# A nanobody against the ribonuclease P protein of Acidaminococcus

A histidine on a helix of the target, the ribonuclease P protein component from Acidaminococcus, lay at the centre of this site, beside a patch of aromatic and aliphatic side chains. The binder was a 126-residue nanobody.

Target sequence: MPRKNTYTQAHRVKAHEDFQKIHDKGQSVVDGYGVFYFLPSPHDHSQLGTAVGKKLGNAVLRNKIKRRMRETFRQHQYRLKKPVSIVWVARRRLAHAPFAMYETVFLRLAKKAGLL

Starting nanobody: QVQLVESGGGLVQPGGSLRLSCAASGSIPDYSRLGWYRQAPGKQRELVAHIGLLDYTKYADSVKGRFTISRDNAKNTVYLQMNSLKPEDTAVYYCNERPPPEGSGAGSRGEEYESWGQGTQVTVSS

Structure prediction before any mutation:
């Protein structure tokens, strides 16, 4: 039985060129914790790329932030009203935030973007 | 809007080097796209290089291997190191910044919020 909150290779924005395309051509919204860049998905499902700059911390911390972003996307992507490819940029405040805040930030940015 | 000021242009012989700097009047977020464009007389402005998310770079084919874009966010400055200069590199070089929109509740494209410098002349002549 397929699970509705899976996060597979198909759900990832993987190529450097795809990240650049979304950053260059996409719409964007911003708050104090993060930025969404987004375009309509070329697939029947949404995709997430995570952007966590080196200034936010060492590799261990950055990977932790990415895992939390992916888990939040996995849990809440069903709320998105249309398939969308999102690059989610972490700002410093997100790096220092508890995991519960990731849901709040994701949903707030998605609402600002008209994706809910 | 951020004010951008280019410097470092000048006259140089073919094969020479120049380093362009672009200083911003305020903080540039690390998620903004920064770039260098150039415009030769009678031609359209063209991309030379840009640096974006995660410091990913892109270069025009004509400058690959010769030019290097970099940024120093602490100094709010973007650089263009130009080596092995050729006469066809002669142009006015412009610095550019494209941020995400601030304060908006709706998504928008960053093109409306781009900032441009005044330009600096680079002349490569024997």
């Amino acid at each position: 039985m397929p699970r509705k909150n899976t996060y597979t290779q198909a759900h990832r924005v993987k190529a450097h060129e795809d990240f650049q395309k979304i950053h260059d051509k996409g719409q964007s919204v911003v708050d104090g914790y993060g930025v969404f860049y987004f375009l309509p998905s070329p697939h029947d499902h949404s995709q997430l790329g995570t952007a966590v700059g080196k200034k936010l911390g060492n590799a261990v911390l950055r990977n932790k932030i990415k895992r939390r972003m992916r888990e939040t996307f996995r849990q809440h992507q069903y709320r998105l009203k249309k398939p969308v490819s999102i690059v989610w940029v972490a700002r410093r405040r997100l790096a220092h935030a508890p995991f519960a805040m990731y849901e709040t930030v994701f949903l707030r940015l998605a609402k600002k973007a008209g994706l809910l | 809007q951020v004010q951008l000021v280019e410097s470092g242009g000048g006259l140089v012989q073919p094969g020479g080097s120049l380093r362009l700097s672009c200083a911003a009047s305020g903080s540039i977020p690390d998620y903004s796209r920064l770039g260098w464009y150039r415009q030769a007389p009678g031609k359209q402005r063209e991309l030379v290089a840009h640096i974006g998310l995660l410091d990913y770079t892109k270069y025009a084919d004509s400058v690959k291997g010769r030019f290097t874009i970099s940024r120093d966010n602490a100094k709010n400055t973007v650089y263009l190191q130009m080596n092995s200069l050729k006469p066809e590199d002669t142009a006015v070089y412009y610095c550019n910044e494209r941020p995400p929109p601030e304060g908006s509740g709706a998504g928008s494209r960053g093109e409306e919020y781009e900032s441009w410098g005044q330009g600096t002349q680079v002349t490569v002549s024997s």

That histidine, His23, met both CDR1 and CDR2, while CDR3 ran toward the strand carrying the target's Ser28. Numbering is sequential along each chain, without an antibody scheme. All edits are in the binder, and residues given three-letter names are the target's unless marked otherwise. Every structure and every effect on binding described here was computed, and none was measured.

## CDR2 and the strand beside CDR3

The first variant combined L54E in CDR2 with A106P, G107I and R109P in CDR3. The leucine had rested on Ala51, the alanine and glycine had only grazed the region around Val29, and the arginine had hydrogen-bonded to the Lys25 backbone. The variant was predicted to bind better and became the running best.

The glutamate lay against Phe19 and Ala51, hydrogen-bonded to the Val52 backbone and formed a salt bridge with Lys66. The new isoleucine paired its backbone with that of Ser28, flanked by prolines touching Val29 and Lys25 through Gln27. Charge pairing and a stiffer loop may both have helped, although the binder's Tyr31 lost its backbone bonds to His23 and Tyr37.

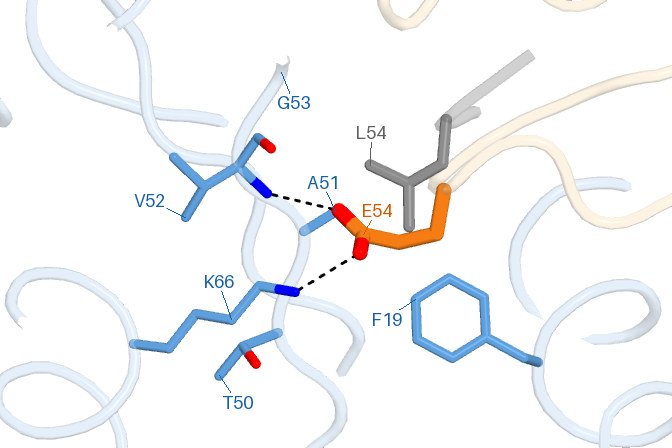
L54E near the target's Phe19, Ala51, Val52 and Lys66, with the old side chain gray, the new one orange and target residues blue. In every panel, a dashed line is a polar contact in that particular model; some don't hold up in repeat predictions, and the text doesn't count them.

P101R replaced a CDR3 proline that had leaned on Val35 and Tyr37. The modelled interaction got stronger, and the edit was kept. The arginine bonded to Ser28 through its backbone, and the binder's Tyr31 recovered its bonds to His23 and Tyr37, while other CDR1 contacts with Gly53 and Lys55 went. Unlike proline, arginine has a backbone NH to donate, so the gain may have owed more to the main chain than to the charge.

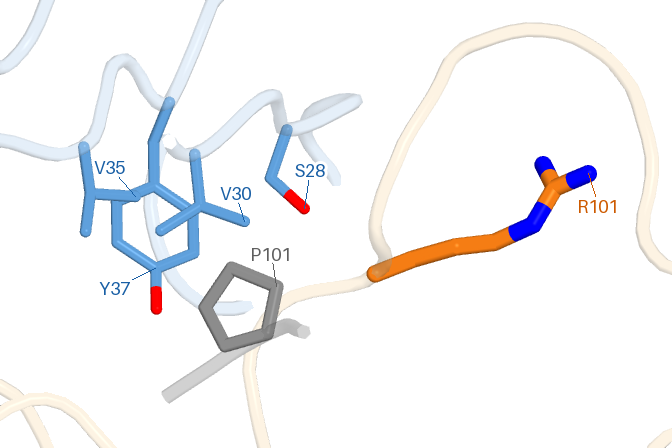
P101R with the target's Ser28, Val30, Val35 and Tyr37.

Next came H50R, L53S and Y56H in CDR2, together with R101N. The histidine had brushed Asp24, the leucine had sat among Phe19, His23, Ala51 and Val89, the tyrosine had covered His16 and Phe19, and the arginine had held the bond to Ser28. Predicted binding was far worse, and the edits were dropped. No reliable placement of the binder emerged, so new contacts could not be read. Putting serine into a hydrophobic patch was a plausible cause, but it was not tested alone.

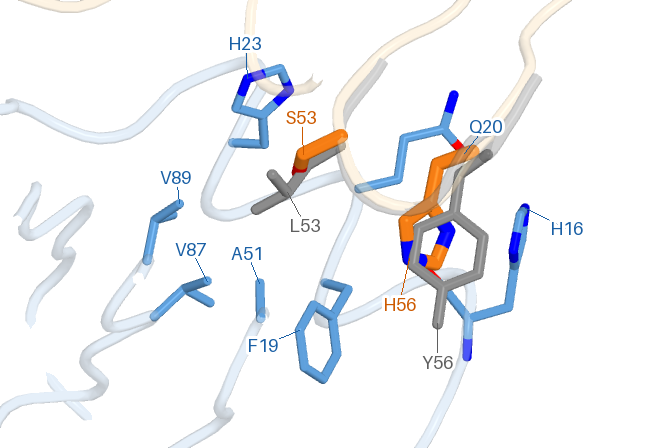
L53S and Y56H laid onto the earlier design's pose, near the target's His16, Phe19, His23 and Val89.

## The margins of CDR3 and the approach to His23

S104G and Y113E changed a serine that skimmed Lys112 and a tyrosine with no lasting hold on the target. The modelled interaction got weaker, so the running best stood. The glycine only grazed Val29 and Lys112, and the glutamate stayed clear of the target, leaving the loss unexplained by contacts.

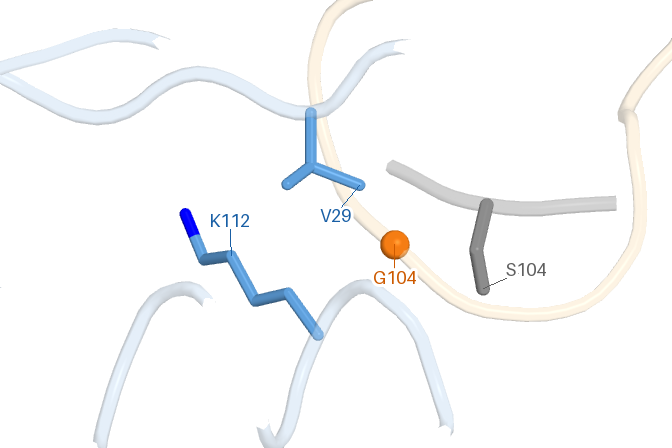
S104G near the target's Val29 and Lys112, with the old binder laid onto the new pose.

S104G was then made alone, removing the same serine beside Lys112. Predicted binding was essentially unchanged, and the edit was not kept. The glycine made only glancing contact with Gln27 through Val29. The preceding loss therefore seemed to involve Y113E, alone or paired with the glycine, in that background.

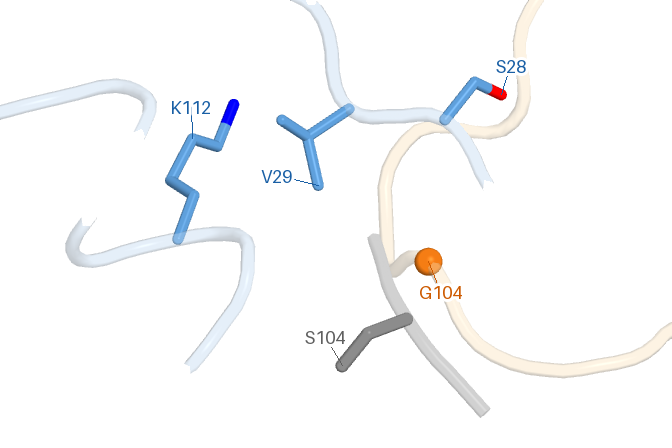
S104G with the target's Ser28, Val29 and Lys112.

G52S added a side chain where a CDR2 glycine had just reached His23. This variant was predicted to bind far worse and was set aside. The serine pressed against His23, so closer contact had brought no benefit. The loop probably needed either the empty space or a backbone conformation that glycine adopts most easily.

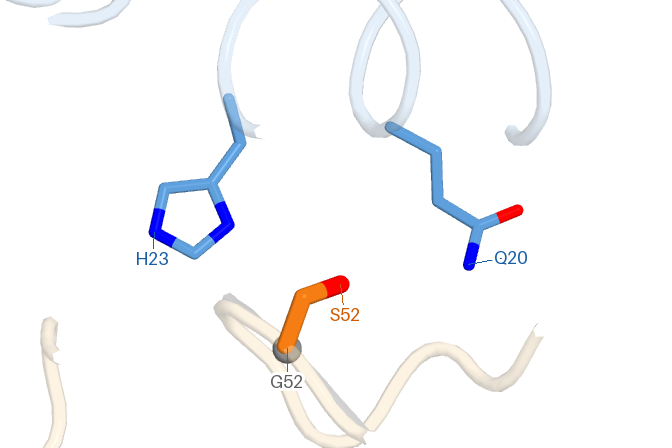
G52S beside the target's Gln20 and His23.

P99V, E111Q and Y113E altered CDR3 residues that had no persistent contact with the target. Together they strengthened the modelled interaction, and all were carried forward. The replacements also stayed off the target, but the binder's Pro100 settled against Ser28 and Val30, and its Tyr31 against Tyr37. Hydrogen bonds from its Tyr31 to Arg91 and from its Arg98 to the His23 and Asp24 backbone were lost. An indirect reshaping of the loop seemed likely, and Y113E was evidently acceptable in this company.

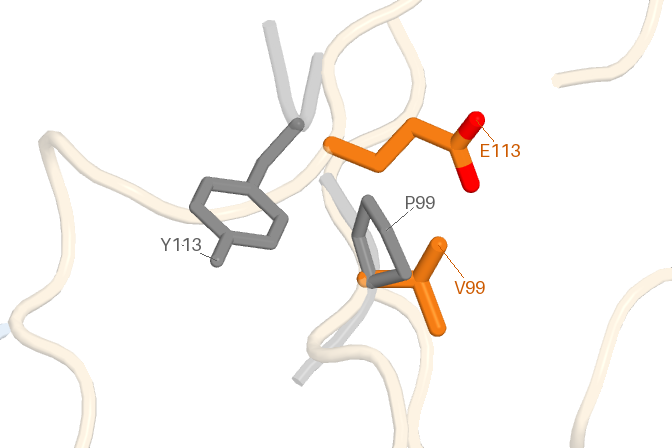
P99V and Y113E, with no target residue near enough to be drawn.

## The hydrophobic patch and its neighbours

Y31W came with P106I. The CDR1 tyrosine had lain against Val35, Tyr37, Val89 and Arg91, with backbone bonds to His23 and Tyr37, while the CDR3 proline had touched Gln27, Val29, Phe38 and Ala113. The pair was predicted to bind better and entered the running best.

Both new residues kept their predecessors' partners, and the larger side chains may have covered these mostly nonpolar surfaces more fully. Elsewhere, the binder's Glu54 regained a salt bridge to Lys66, its Asp55 paired with Lys54, and its Glu102 bonded to the Gly32 backbone. Neither edit could be credited separately.

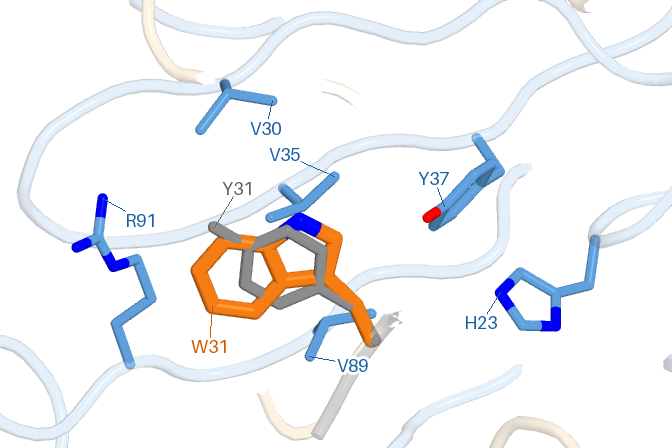
Y31W among the target's His23, Val35, Tyr37, Val89 and Arg91.

L53I rearranged the leucine that touched Phe19, His23, Tyr37, Ala51 and Val89. The modelled interaction held about level, and leucine stayed. Isoleucine exchanged Ala51 for Val87, while the binder's Asp55 and Thr57 lost their links to Lys54 and Gln20. The patch apparently accepted either shape of aliphatic side chain.

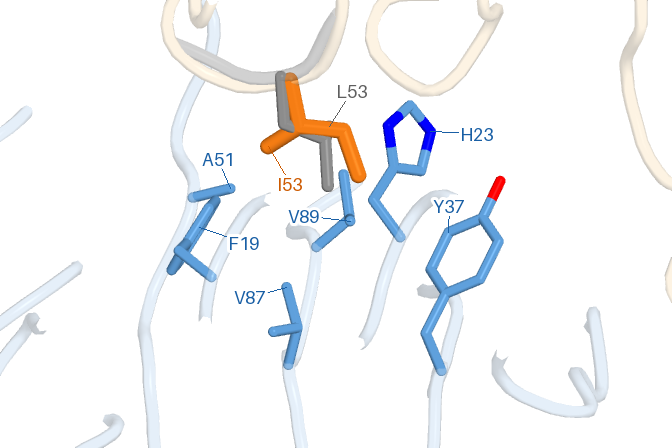
L53I among the target's Phe19, His23, Tyr37, Ala51, Val87 and Val89.

S32F put a large ring in place of a CDR1 serine that lightly touched His23. The modelled interaction became far weaker, and the edit was discarded. The phenylalanine found no stable partner on the target. Although the binder's Arg33 gained a bond to the His23 backbone, the CDR2 salt bridges to Lys54 and Lys66 disappeared, suggesting that the ring had disturbed the neighbouring loops.

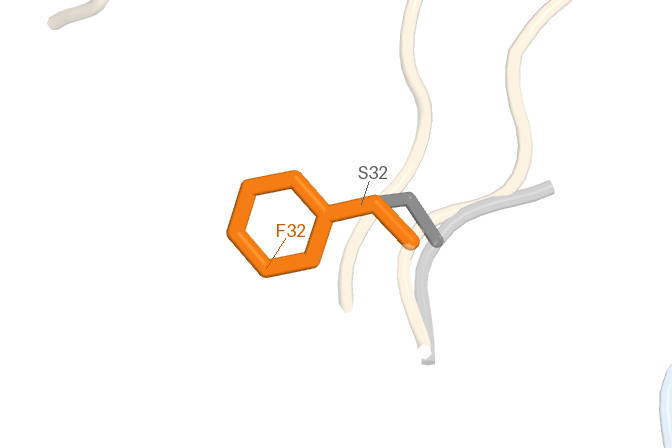
S32F, with no target residue close enough to be shown.

## CDR3 along Ser28

I106V, I107P and P109A were made together. The first isoleucine had covered Gln27, Val29, Phe38 and Ala113, the second had paired its backbone with Ser28, and the proline had rested on Lys25 and Gly26. This combination was predicted to bind far worse and went no further.

The binder sat differently, and CDR3 seemed to have slipped along the strand. The valine came away, the new proline met Lys112, the alanine took over Gln27, Phe38 and Ala113, and the binder's Gly110 now paired with Ser28. The CDR2 salt bridges were lost too. Proline's missing backbone NH at position 107 offered a likely explanation, though the edit was not isolated.

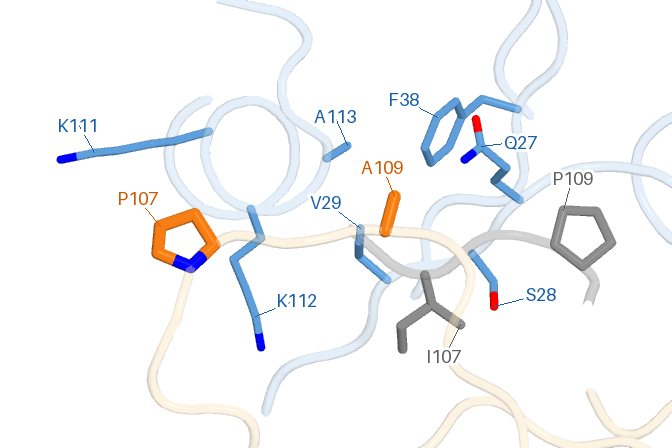
I107P and P109A near the target's Gln27, Ser28, Phe38, Lys112 and Ala113, with the old binder laid onto the new pose.

S104G returned on the updated running best, where the serine still skimmed Lys112. It made no real difference to predicted binding and was left out. Glycine grazed the same lysine, suggesting that the serine's side chain contributed little.

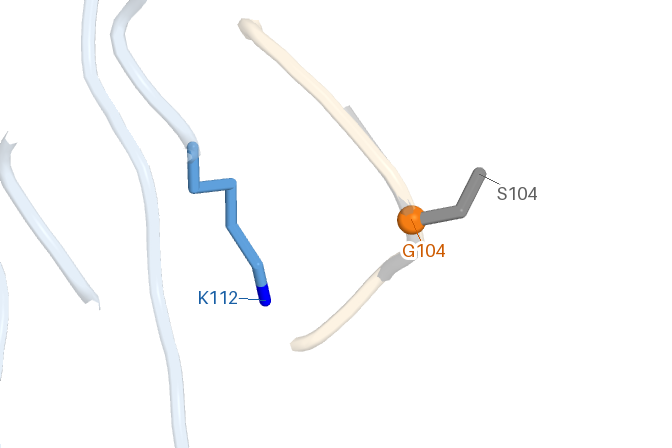
S104G beside the target's Lys112.

Y56T and P100S replaced the CDR2 tyrosine over His16, Phe19 and Gln20 and the CDR3 proline against Ser28, Val30 and Tyr37. The variant was predicted to bind about equally well and was not adopted. Threonine retained only His16, serine hydrogen-bonded to Ser28, and the salt bridge to Lys54 was among the contacts lost elsewhere. The new bond may have offset some lost packing, or those contacts may have mattered less than they appeared to.

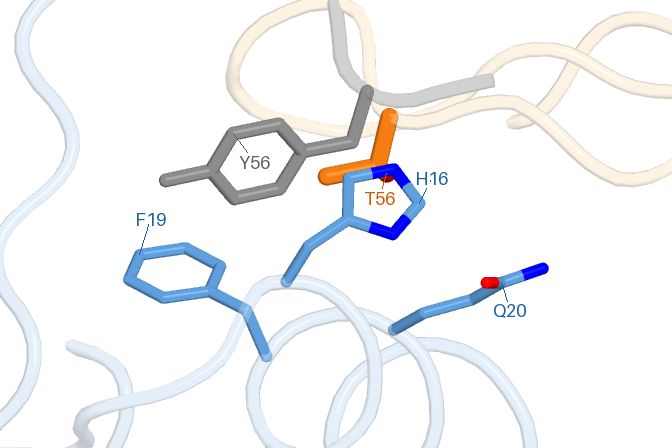
Y56T with the target's His16, Phe19 and Gln20.

## Around His23, Asp24 and Arg91

Another variant joined G52Q, E102H, S104Y and S108T. The glycine and the two serines had made only faint contact with His23, Lys112 and Gln27, respectively. The glutamate had lain against Val30 and Asp31, bonded to the Gly32 backbone and paired with Arg91. The modelled interaction was far weaker, and none of the edits was retained.

Glutamine pressed on His23 and hydrogen-bonded to it, while the binder's Leu53 lost His23 and Tyr37, and its Glu54 lost Phe19. The new histidine kept Val30 and Asp31 without the polar links, and the tyrosine and threonine remained peripheral. Crowding at position 52 would fit the result with G52S, though losing the Arg91 salt bridge may have added to the cost.

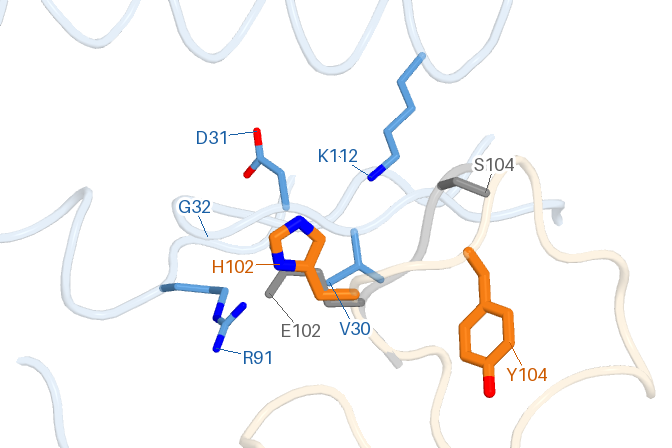
E102H and S104Y near the target's Val30, Asp31, Gly32, Arg91 and Lys112.

S32D and P109A changed the serine at the edge of His23 and the proline on Lys25 and Gly26. Binding was predicted to be worse, and the running best remained. Aspartate still only grazed His23, and alanine kept Lys25 but lost Gly26. Position 32 may have preferred a small neutral residue, or CDR3 may have missed the proline's rigidity.

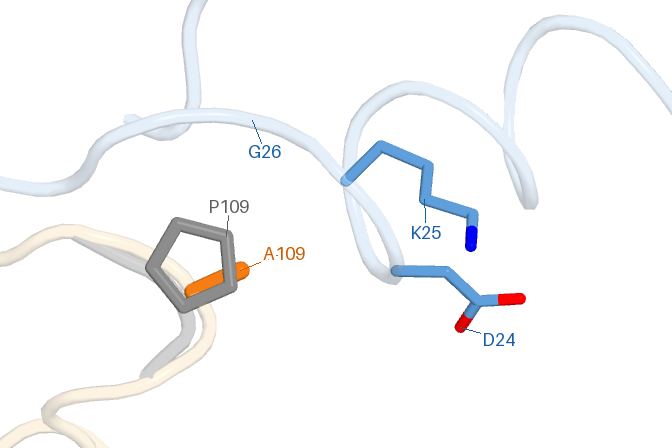
P109A beside the target's Asp24, Lys25 and Gly26.

R33Y removed a CDR1 arginine that lay against His23 and Asp24 and formed a salt bridge with the latter. The modelled interaction was much the same, so arginine stayed. Tyrosine touched both residues and bonded to Gln20, which lost its contacts with the binder's Tyr56 and Thr57. The binder's Arg98 took over the Asp24 salt bridge, a swap that probably kept the balance.

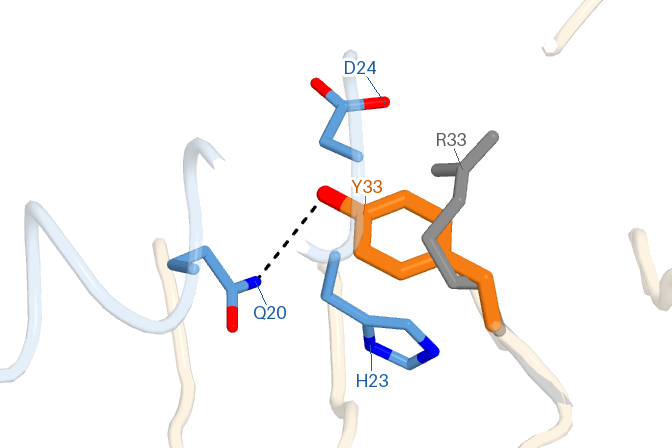
R33Y with the target's Gln20, His23 and Asp24.

S27D and W31F in CDR1 were combined with G105D and S108R in CDR3. The tryptophan had covered Val35, Tyr37, Val89 and Arg91. The other residues had only brushed the target, position 27 at Lys55, position 105 at Ser28, Val29 and Lys112, and position 108 at Gln27. The variant was predicted to bind worse and was not kept.

Phenylalanine preserved the tryptophan's partners and backbone bonds, but none of the added charges found a salt bridge. The binder's Arg33 gained a bond to the His23 backbone, while CDR2 let go of Lys54 and Gln20. The smaller ring and the unpaired charges were both possible causes.

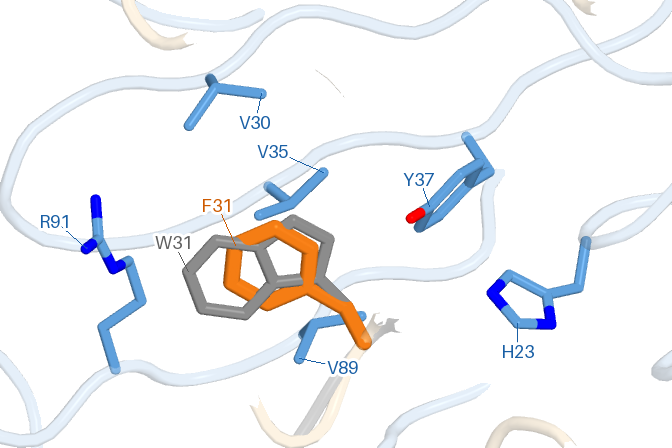
W31F among the target's His23, Val35, Tyr37, Val89 and Arg91.

## The whole interface

The best design overall was the one reached with Y31W and P106I. Relative to the start it carried Y31W, L54E, P99V, P101R, A106I, G107I, R109P, E111Q and Y113E. It was predicted to bind far better than the starting nanobody, with a confidently modelled interface.

Final nanobody: QVQLVESGGGLVQPGGSLRLSCAASGSIPDWSRLGWYRQAPGKQRELVAHIGLEDYTKYADSVKGRFTISRDNAKNTVYLQMNSLKPEDTAVYYCNERVPREGSGIISPGQEEESWGQGTQVTVSS

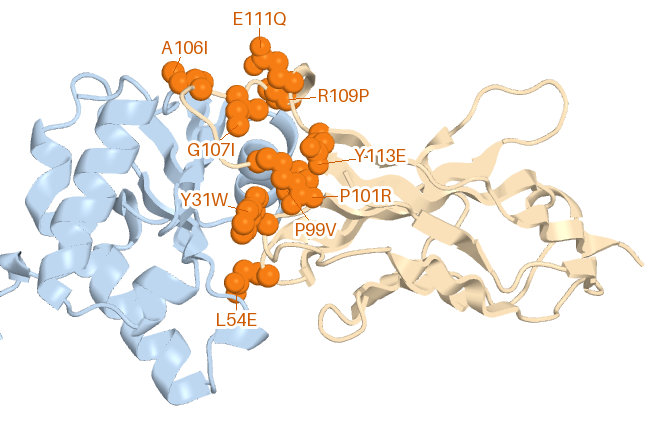
The whole final complex, with the target pale blue, the binder pale orange and side chains that differ from the start as orange spheres.

The predictions favored a hydrophobic core beside His23. It used a large aromatic at binder position 31, tryptophan in the best design, over Val35, Tyr37, Val89 and Arg91, and leucine or isoleucine at 53 against Phe19 and Val89. Along the strand, they favored isoleucine at 106 against Val29 and Phe38, non-proline backbones at 101 and 107, and proline at 109. Around the rim, acidic residues at 54, 55 and 102 met Lys66, Lys54 and Arg91, and arginine at 33 met Asp24. Most of these preferences rested on combined edits or on modelled contacts alone.

Positions 33 and 104 tolerated some change, as did 56 and 100 together. The predictions argued most clearly against replacing glycine at 52 or adding bulk at 32. More tentatively, they favored avoiding a small polar residue at 53, charges without partners, and a proline that interrupted the backbone pairing with Ser28.